Client: The target is guanylate kinase from the PVC group: MITPSWKPMIFIVSAPSGAGKTTLCDRLQAEFKSLHYAVTATTRAPREGEVDGKSYYFLTREDFERRLSEGRFLESALVHGHRYGSPRDPVEQALKDGKDVLMNLDVQGAASVRDYVARLPMGDRLKREVVDIFVVPPSLEVLQNRLLKRGKDSQEVIERRLKQAEEEISHWREYRYMVVNDDLAEAYDNMRAIILAERHRISNRAEDRYE
The starting minibinder is: QEELTARDRQELAFLEFKREYLKRKNSKKVQRALQRLYNNDFDVPDDDYAYDDDGDLYRAPYQSTDYHDEYLEVVRLFFNYLDSGDLAAVLASL

Predicted complex (target, then binder):
């Protein structure tokens, strides 16, 4: 049995639409084998090329609703008649296996996970340190310019997306860390540094090397 | 001239990276992997924007499993290029 030298943690990454968190999360997944990327469950049918357990956990609506009523999702949403959610069991198993968990969530999903973990009794395997990171563009003006440069959205759509981003950003104080994503390499280095630093916190050490 | 942001410079770097990558490894999966990275950072993401029943914006994560390995390799090598600035050295592993 191999035990990591830190207590596995839950990392949450959130960002307003267009801030570029997806690539940063993908790079973390590419670098860290000891980091389990949380896979979303859905009730929609798999599309060509999707594989159960990798793209999504594909559940029947009946099974999803049952698990939801039993509190077995850390967060969930209903989107265009299909359920989406972050199942508890795979996250718990990854922590048991000595891996940190990376959850790529919107602001509402992050709040739901924080609340879920906060309500767990002492001793629950999911009662772990939650380290949340908010990735932001350098400014709303920069975000607006990115959307305008793209040229694919009407002015009305762009204004709506900017208002949504502003609302999402207003939650920044709910997070432990902020990472400004302008230079991708620098933003990634900062996210990487956060993960490594948290693994080295004395309160997170799982070993008694000097006992 | 000074209007180029770090993101604009990185988009130009990506286009050079893509051009040189495809000279060395050019499959349908690689093309999809490169397109996904570009879309995520420099164009329109393929993610669906939707409102949940509470009216909040929700985006379901999407990963294509038929090119996932290629995608993670493309991501890793692109970030190595951004770090080193040496495109030929980064792509020598292909």

Consultant: All structures and outcomes here come from computation, not from experiment.

Client: In the binder's third helix, Tyr71 rests against target Asp26 and hydrogen-bonds to it. What's Tyr71 to Phe likely to do to binding?

Consultant: Likely diminish it greatly, so the starting design remains the incumbent. The mutant cannot be placed reliably on the target. Phenylalanine keeps the ring but lacks the hydroxyl, which suggests that the bond to Asp26 matters.

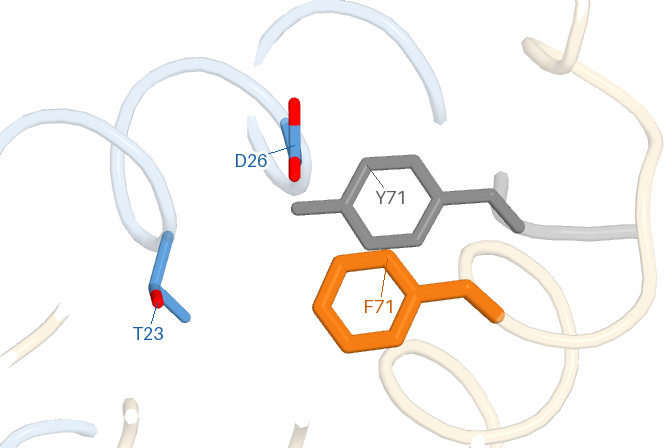
Tyr71 to Phe, with the old side chain gray, the new one orange, and target Thr23 and Asp26 blue. In every panel, a dashed line is a polar contact in that particular model; only those that persist from model to model count as bonds in the text.

Client: Binder Arg7, in the first helix, touches target Arg146 and Leu184 and hydrogen-bonds to Asn181 and the Asp182 backbone. Is the Arg7 to Phe mutant predicted to be the better binder?

Consultant: Yes, predicted far better, and it becomes the incumbent. Phe7 gives up those bonds and lies against Arg146, while binder Asp43 gains a salt bridge and a backbone hydrogen bond to target Arg150. A neutral ring probably preserves packing while relieving repulsion between the two arginines.

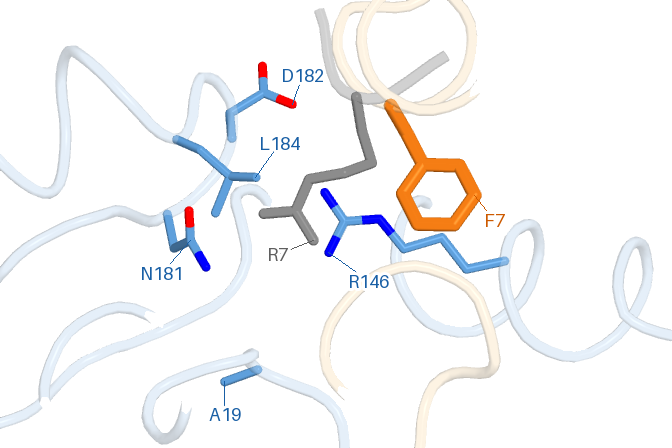
Arg7 to Phe, with target Arg146, Asn181, Asp182 and Leu184.

Client: Binder Val75, in the third helix, sits against target Arg27. Report the expected binding outcome of Val75 to Met.

Consultant: Likely much impaired relative to the incumbent. Methionine also reaches target Thr23 and Asp26, but binder Asp43 and Asp47 lose hydrogen bonds. The longer side chain may crowd the target helix and disturb contacts farther away.

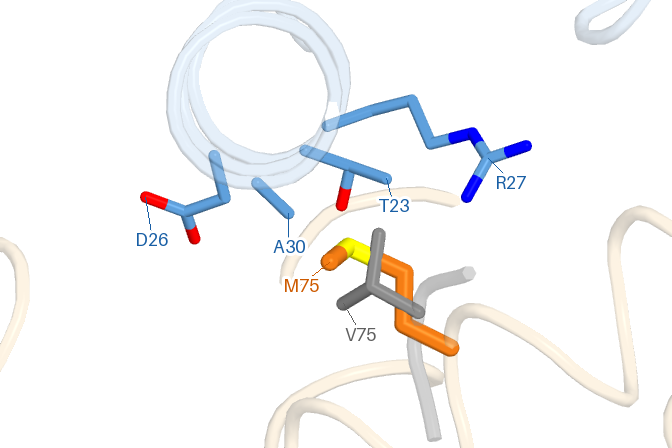
Val75 to Met, with target Thr23, Asp26, Arg27 and Ala30.

Client: Ser64, in a binder loop, touches target Lys54, and its backbone hydrogen-bonds to Ser55. Does Ser64 to Pro help or hurt?

Consultant: It is predicted to hurt badly. Proline keeps both contacts and adds packing against Ser55, but the binder shifts and its Asp43 loses its bonds to target Arg150. The rigid ring may force a loop shape that suits the wider interface poorly.

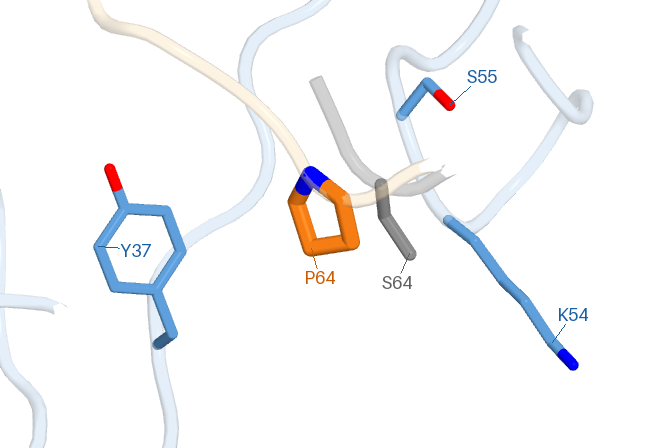
Ser64 to Pro, with target Tyr37, Lys54 and Ser55.

Client: Binder Asp41, in the second helix, hydrogen-bonds to target Thr23 and touches both it and Leu184. Does Asp41 to Asn weaken or strengthen the association?

Consultant: Weakens it, by prediction. Asparagine holds on to Thr23 but leaves Leu184, and binder Asp43 again loses its bonds to target Arg150. Those losses may account for the drop, though why so similar a side chain causes them is unclear.

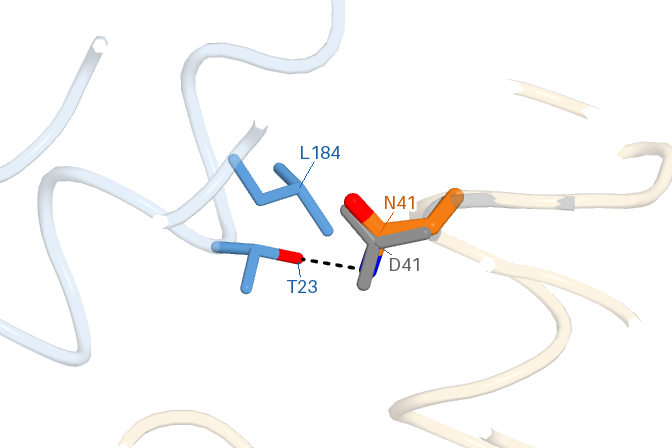
Asp41 to Asn, with target Thr23 and Leu184.

Client: Pro61, in a binder loop, only grazes target Thr22 and Asn104. What's Pro61 to Gly likely to do to binding?

Consultant: Likely enhance it, so Gly61 joins Phe7 in the incumbent. Its backbone hydrogen-bonds to target Tyr56, although binder Glu11 loses its salt bridge to target Lys149. Unlike proline, glycine is flexible and has a backbone NH, and either feature could allow the new bond.

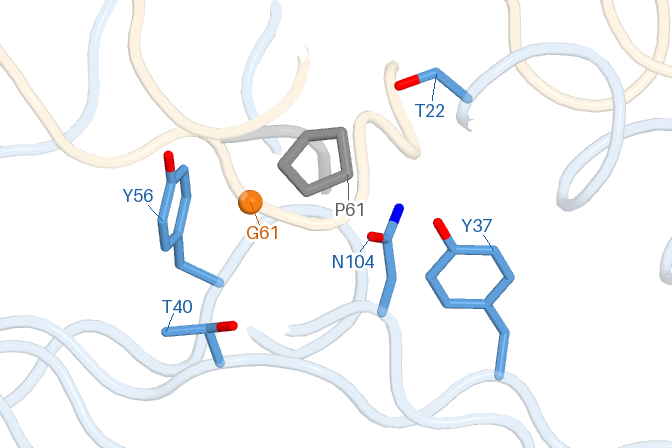
Pro61 to Gly, with target Thr22, Tyr56 and Asn104.

Client: In this incumbent, binder Asp41 touches and hydrogen-bonds to target Thr23 alone. Is the Asp41 to Met mutant predicted to bind better?

Consultant: No, predicted worse. Methionine contacts Thr23 and target Leu184 but makes no hydrogen bond. Reaching the leucine apparently does not make up for the lost bond and the extra bulk beside Thr23.

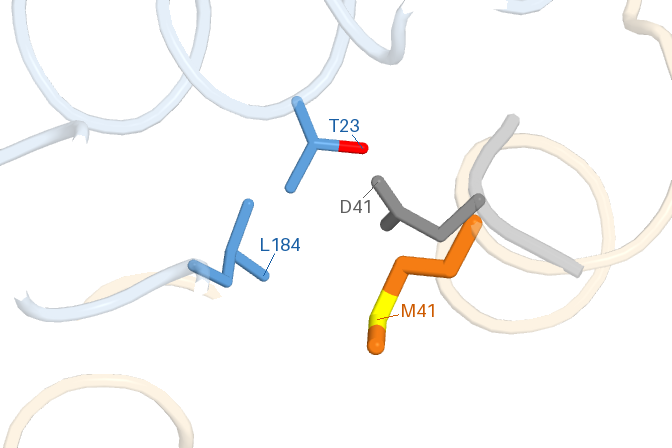
Asp41 to Met, with target Thr23 and Leu184.

Client: Binder Asp52, in the first strand, lies against target Arg47. What is the expected binding outcome of Asp52 to Tyr?

Consultant: Likely severely impaired relative to the incumbent. Tyrosine hardly reaches Arg47, the binder moves, and its Val44 loses contact with target Gly18, Arg146 and Arg161. A small acid plausibly suits the positive arginine better than a bulky ring does.

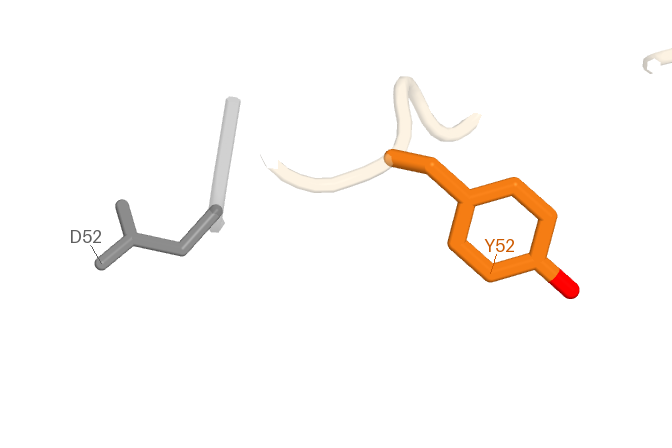
Asp52 to Tyr, with the old binder laid onto the new pose and no target residue near enough to draw.

Client: Binder Asp41 still has its hydrogen bond and packing with target Thr23. Does Asp41 to Ala help or hurt?

Consultant: It is predicted to help, and Ala41 is carried forward with Phe7 and Gly61. Alanine still touches Thr23, and the backbones of binder Ala41 and Asn40 both hydrogen-bond to it. Since asparagine and methionine fare worse than aspartate, the likely advantage is small size, which lets the backbone settle against the threonine.

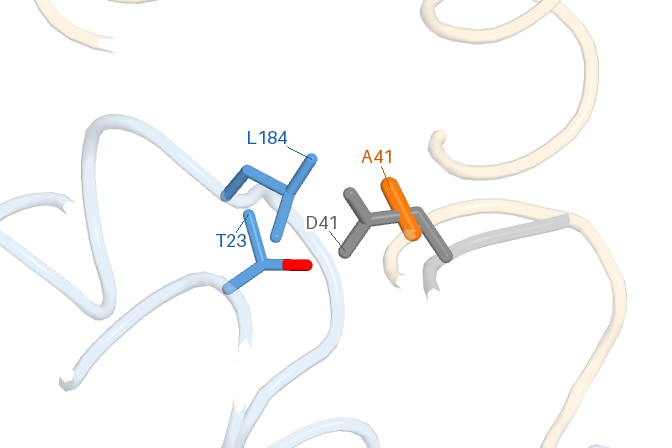
Asp41 to Ala, with target Thr23 and Leu184.

Client: Binder Asp83, in the third helix, sits near the like charge of target Asp189. Does Asp83 to Gln weaken or strengthen the association?

Consultant: Neither, as modelled, so the incumbent keeps Asp83. Glutamine replaces the repulsion with a hydrogen bond to Asp189. That looks favorable, and the contacts don't explain why it brings no gain.

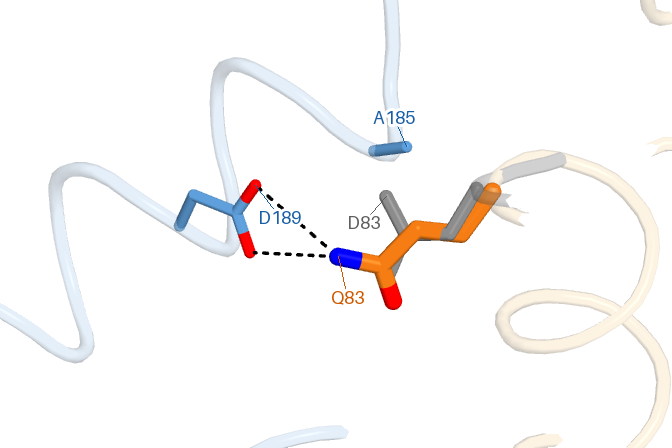
Asp83 to Gln, with target Ala185 and Asp189.

Client: Binder Asn40, in the second helix, leans on target Thr22 while its backbone bonds to Thr23. What's Asn40 to Ala likely to do to binding?

Consultant: Likely diminish it. Alanine only brushes the two threonines, the backbone bond disappears, and binder Val44 loses contact with target Arg146 and Arg161. The asparagine side chain may brace this stretch so that its backbone can reach Thr23.

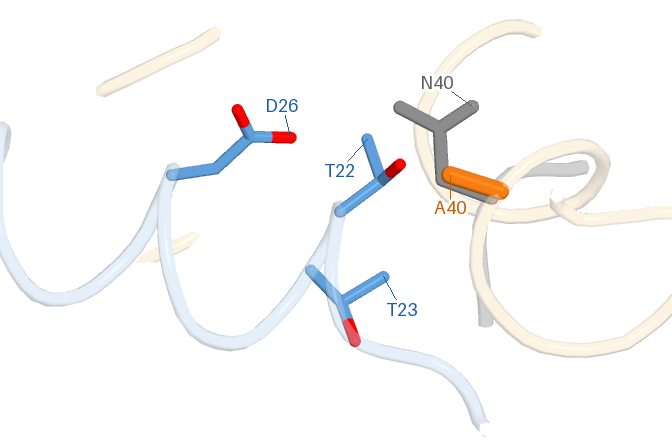
Asn40 to Ala, with target Thr22, Thr23 and Asp26.

Client: Ala60, in a binder loop, makes only glancing contact with target Tyr56. Is the Ala60 to Val mutant predicted to be the better binder?

Consultant: No, predicted comparable, and Ala60 stays. Valine's contact with Tyr56 is just as marginal, so its extra hydrophobic surface probably finds little to bury itself against.

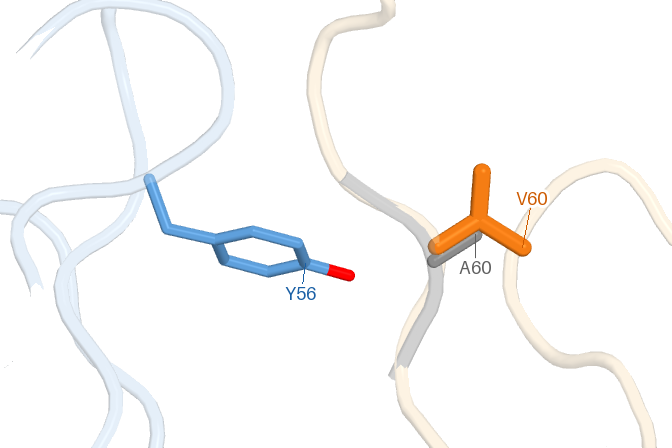
Ala60 to Val, with target Tyr56.

Client: Binder Leu72, in the third helix, rests on target Gln29 and Ala30. Report the expected binding outcome of Leu72 to His.

Consultant: Likely comparable to the incumbent, which is retained. Histidine meets the same two residues, suggesting that this spot accepts a polar side chain of similar size.

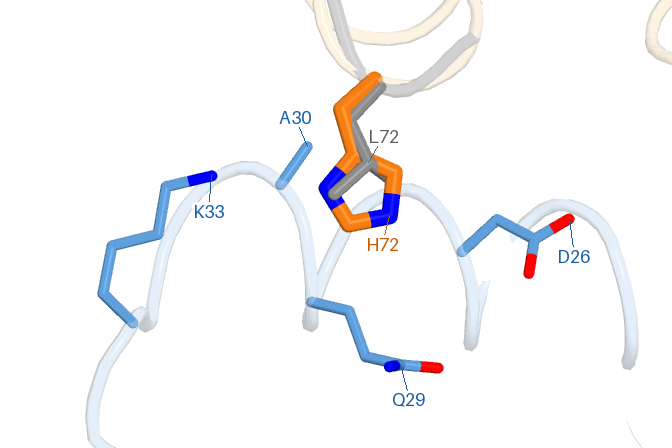
Leu72 to His, with target Asp26, Gln29, Ala30 and Lys33.

Client: Binder Gln10, in the first helix, hydrogen-bonds to the backbones of target Asp182 and Leu184 and touches Asp183 and Leu184. Does Gln10 to Asn help or hurt?

Consultant: Neither is expected, so Gln10 stays. The shorter amide keeps the Leu184 contacts and bonds to Asp183 in place of Asp182, apparently an even trade.

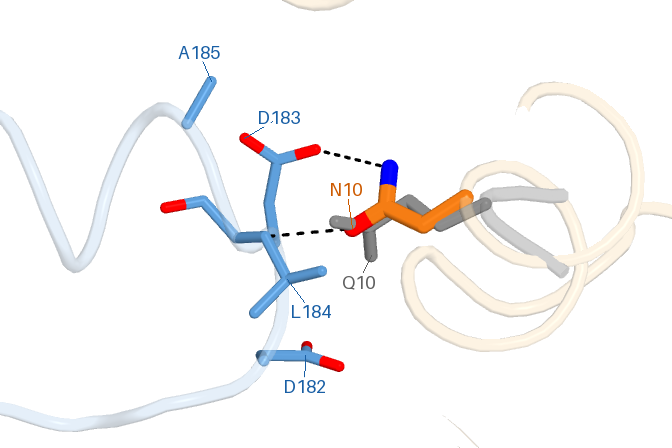
Gln10 to Asn, with target Asp182, Asp183 and Leu184.

Client: Asp48, in a binder loop, forms a salt bridge with target Lys21, touches Asp106 and lies near the negative Glu168. Does Asp48 to Asn weaken or strengthen the association?

Consultant: It is predicted to do neither, and the incumbent stands. Asparagine still touches Asp106 and hydrogen-bonds to Lys21 and the backbone of target Ala15. These bonds and the relief from repulsion may offset the lost salt bridge.

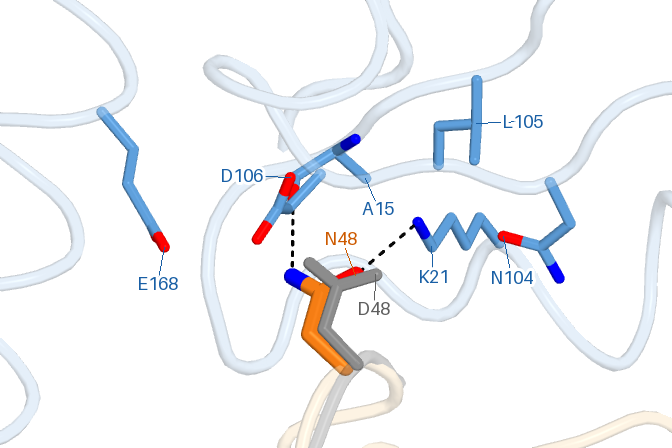
Asp48 to Asn, with target Ala15, Lys21, Asp106 and Glu168.

Client: Which design comes out best overall?

Consultant: The one combining Arg7 to Phe, Pro61 to Gly and Asp41 to Ala. It is predicted to bind far better than the start, and its interface is modelled with confidence. Its sequence is: QEELTAFDRQELAFLEFKREYLKRKNSKKVQRALQRLYNNAFDVPDDDYAYDDDGDLYRAGYQSTDYHDEYLEVVRLFFNYLDSGDLAAVLASL

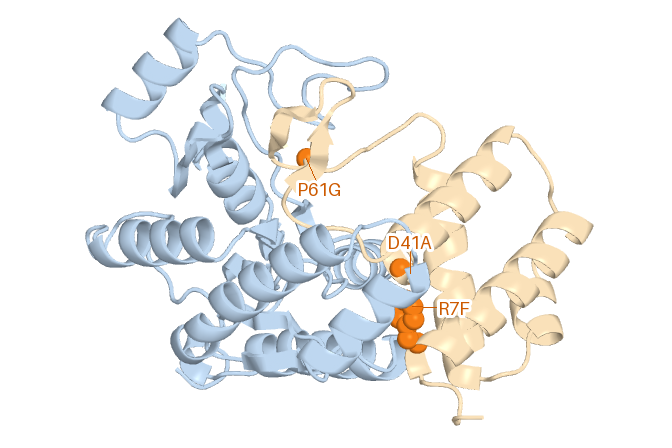
The final complex, with the target pale blue, the binder pale orange and the side chains that differ from the start as orange spheres.

Client: What does this target want from a binder?

Consultant: Along the binder's third helix, the predictions favor a tyrosine at 71 to hydrogen-bond with target Asp26, and a compact valine at 75. Binder Phe79 also packs broadly, reaching target Leu24, Leu184 and Tyr188, though no mutation tests it. In the first helix, they favor a neutral ring at 7 against target Arg146 and an amide at 10.

They also favor residues that seem to help the binder's backbone make hydrogen bonds: Asn40 and a small Ala41 at target Thr23, and a flexible Gly61 at target Tyr56. Acids face several of the target's positive residues, with binder Asp8 and Glu11 at Lys149 and binder Asp43 at Arg150 and Lys152, and aspartate is preferred to tyrosine at 52.

In the binder, the predictions argue against arginine at 7, methionine at 41 or 75, asparagine at 41, proline at 61 or 64, and trimming Asn40 or Tyr71. Positions 10, 48, 60, 72 and 83 tolerate the mutations tried without gain. Several poorer mutants add contacts locally while losing others at binder Asp43 or Val44, so each mutation is best judged across the whole interface.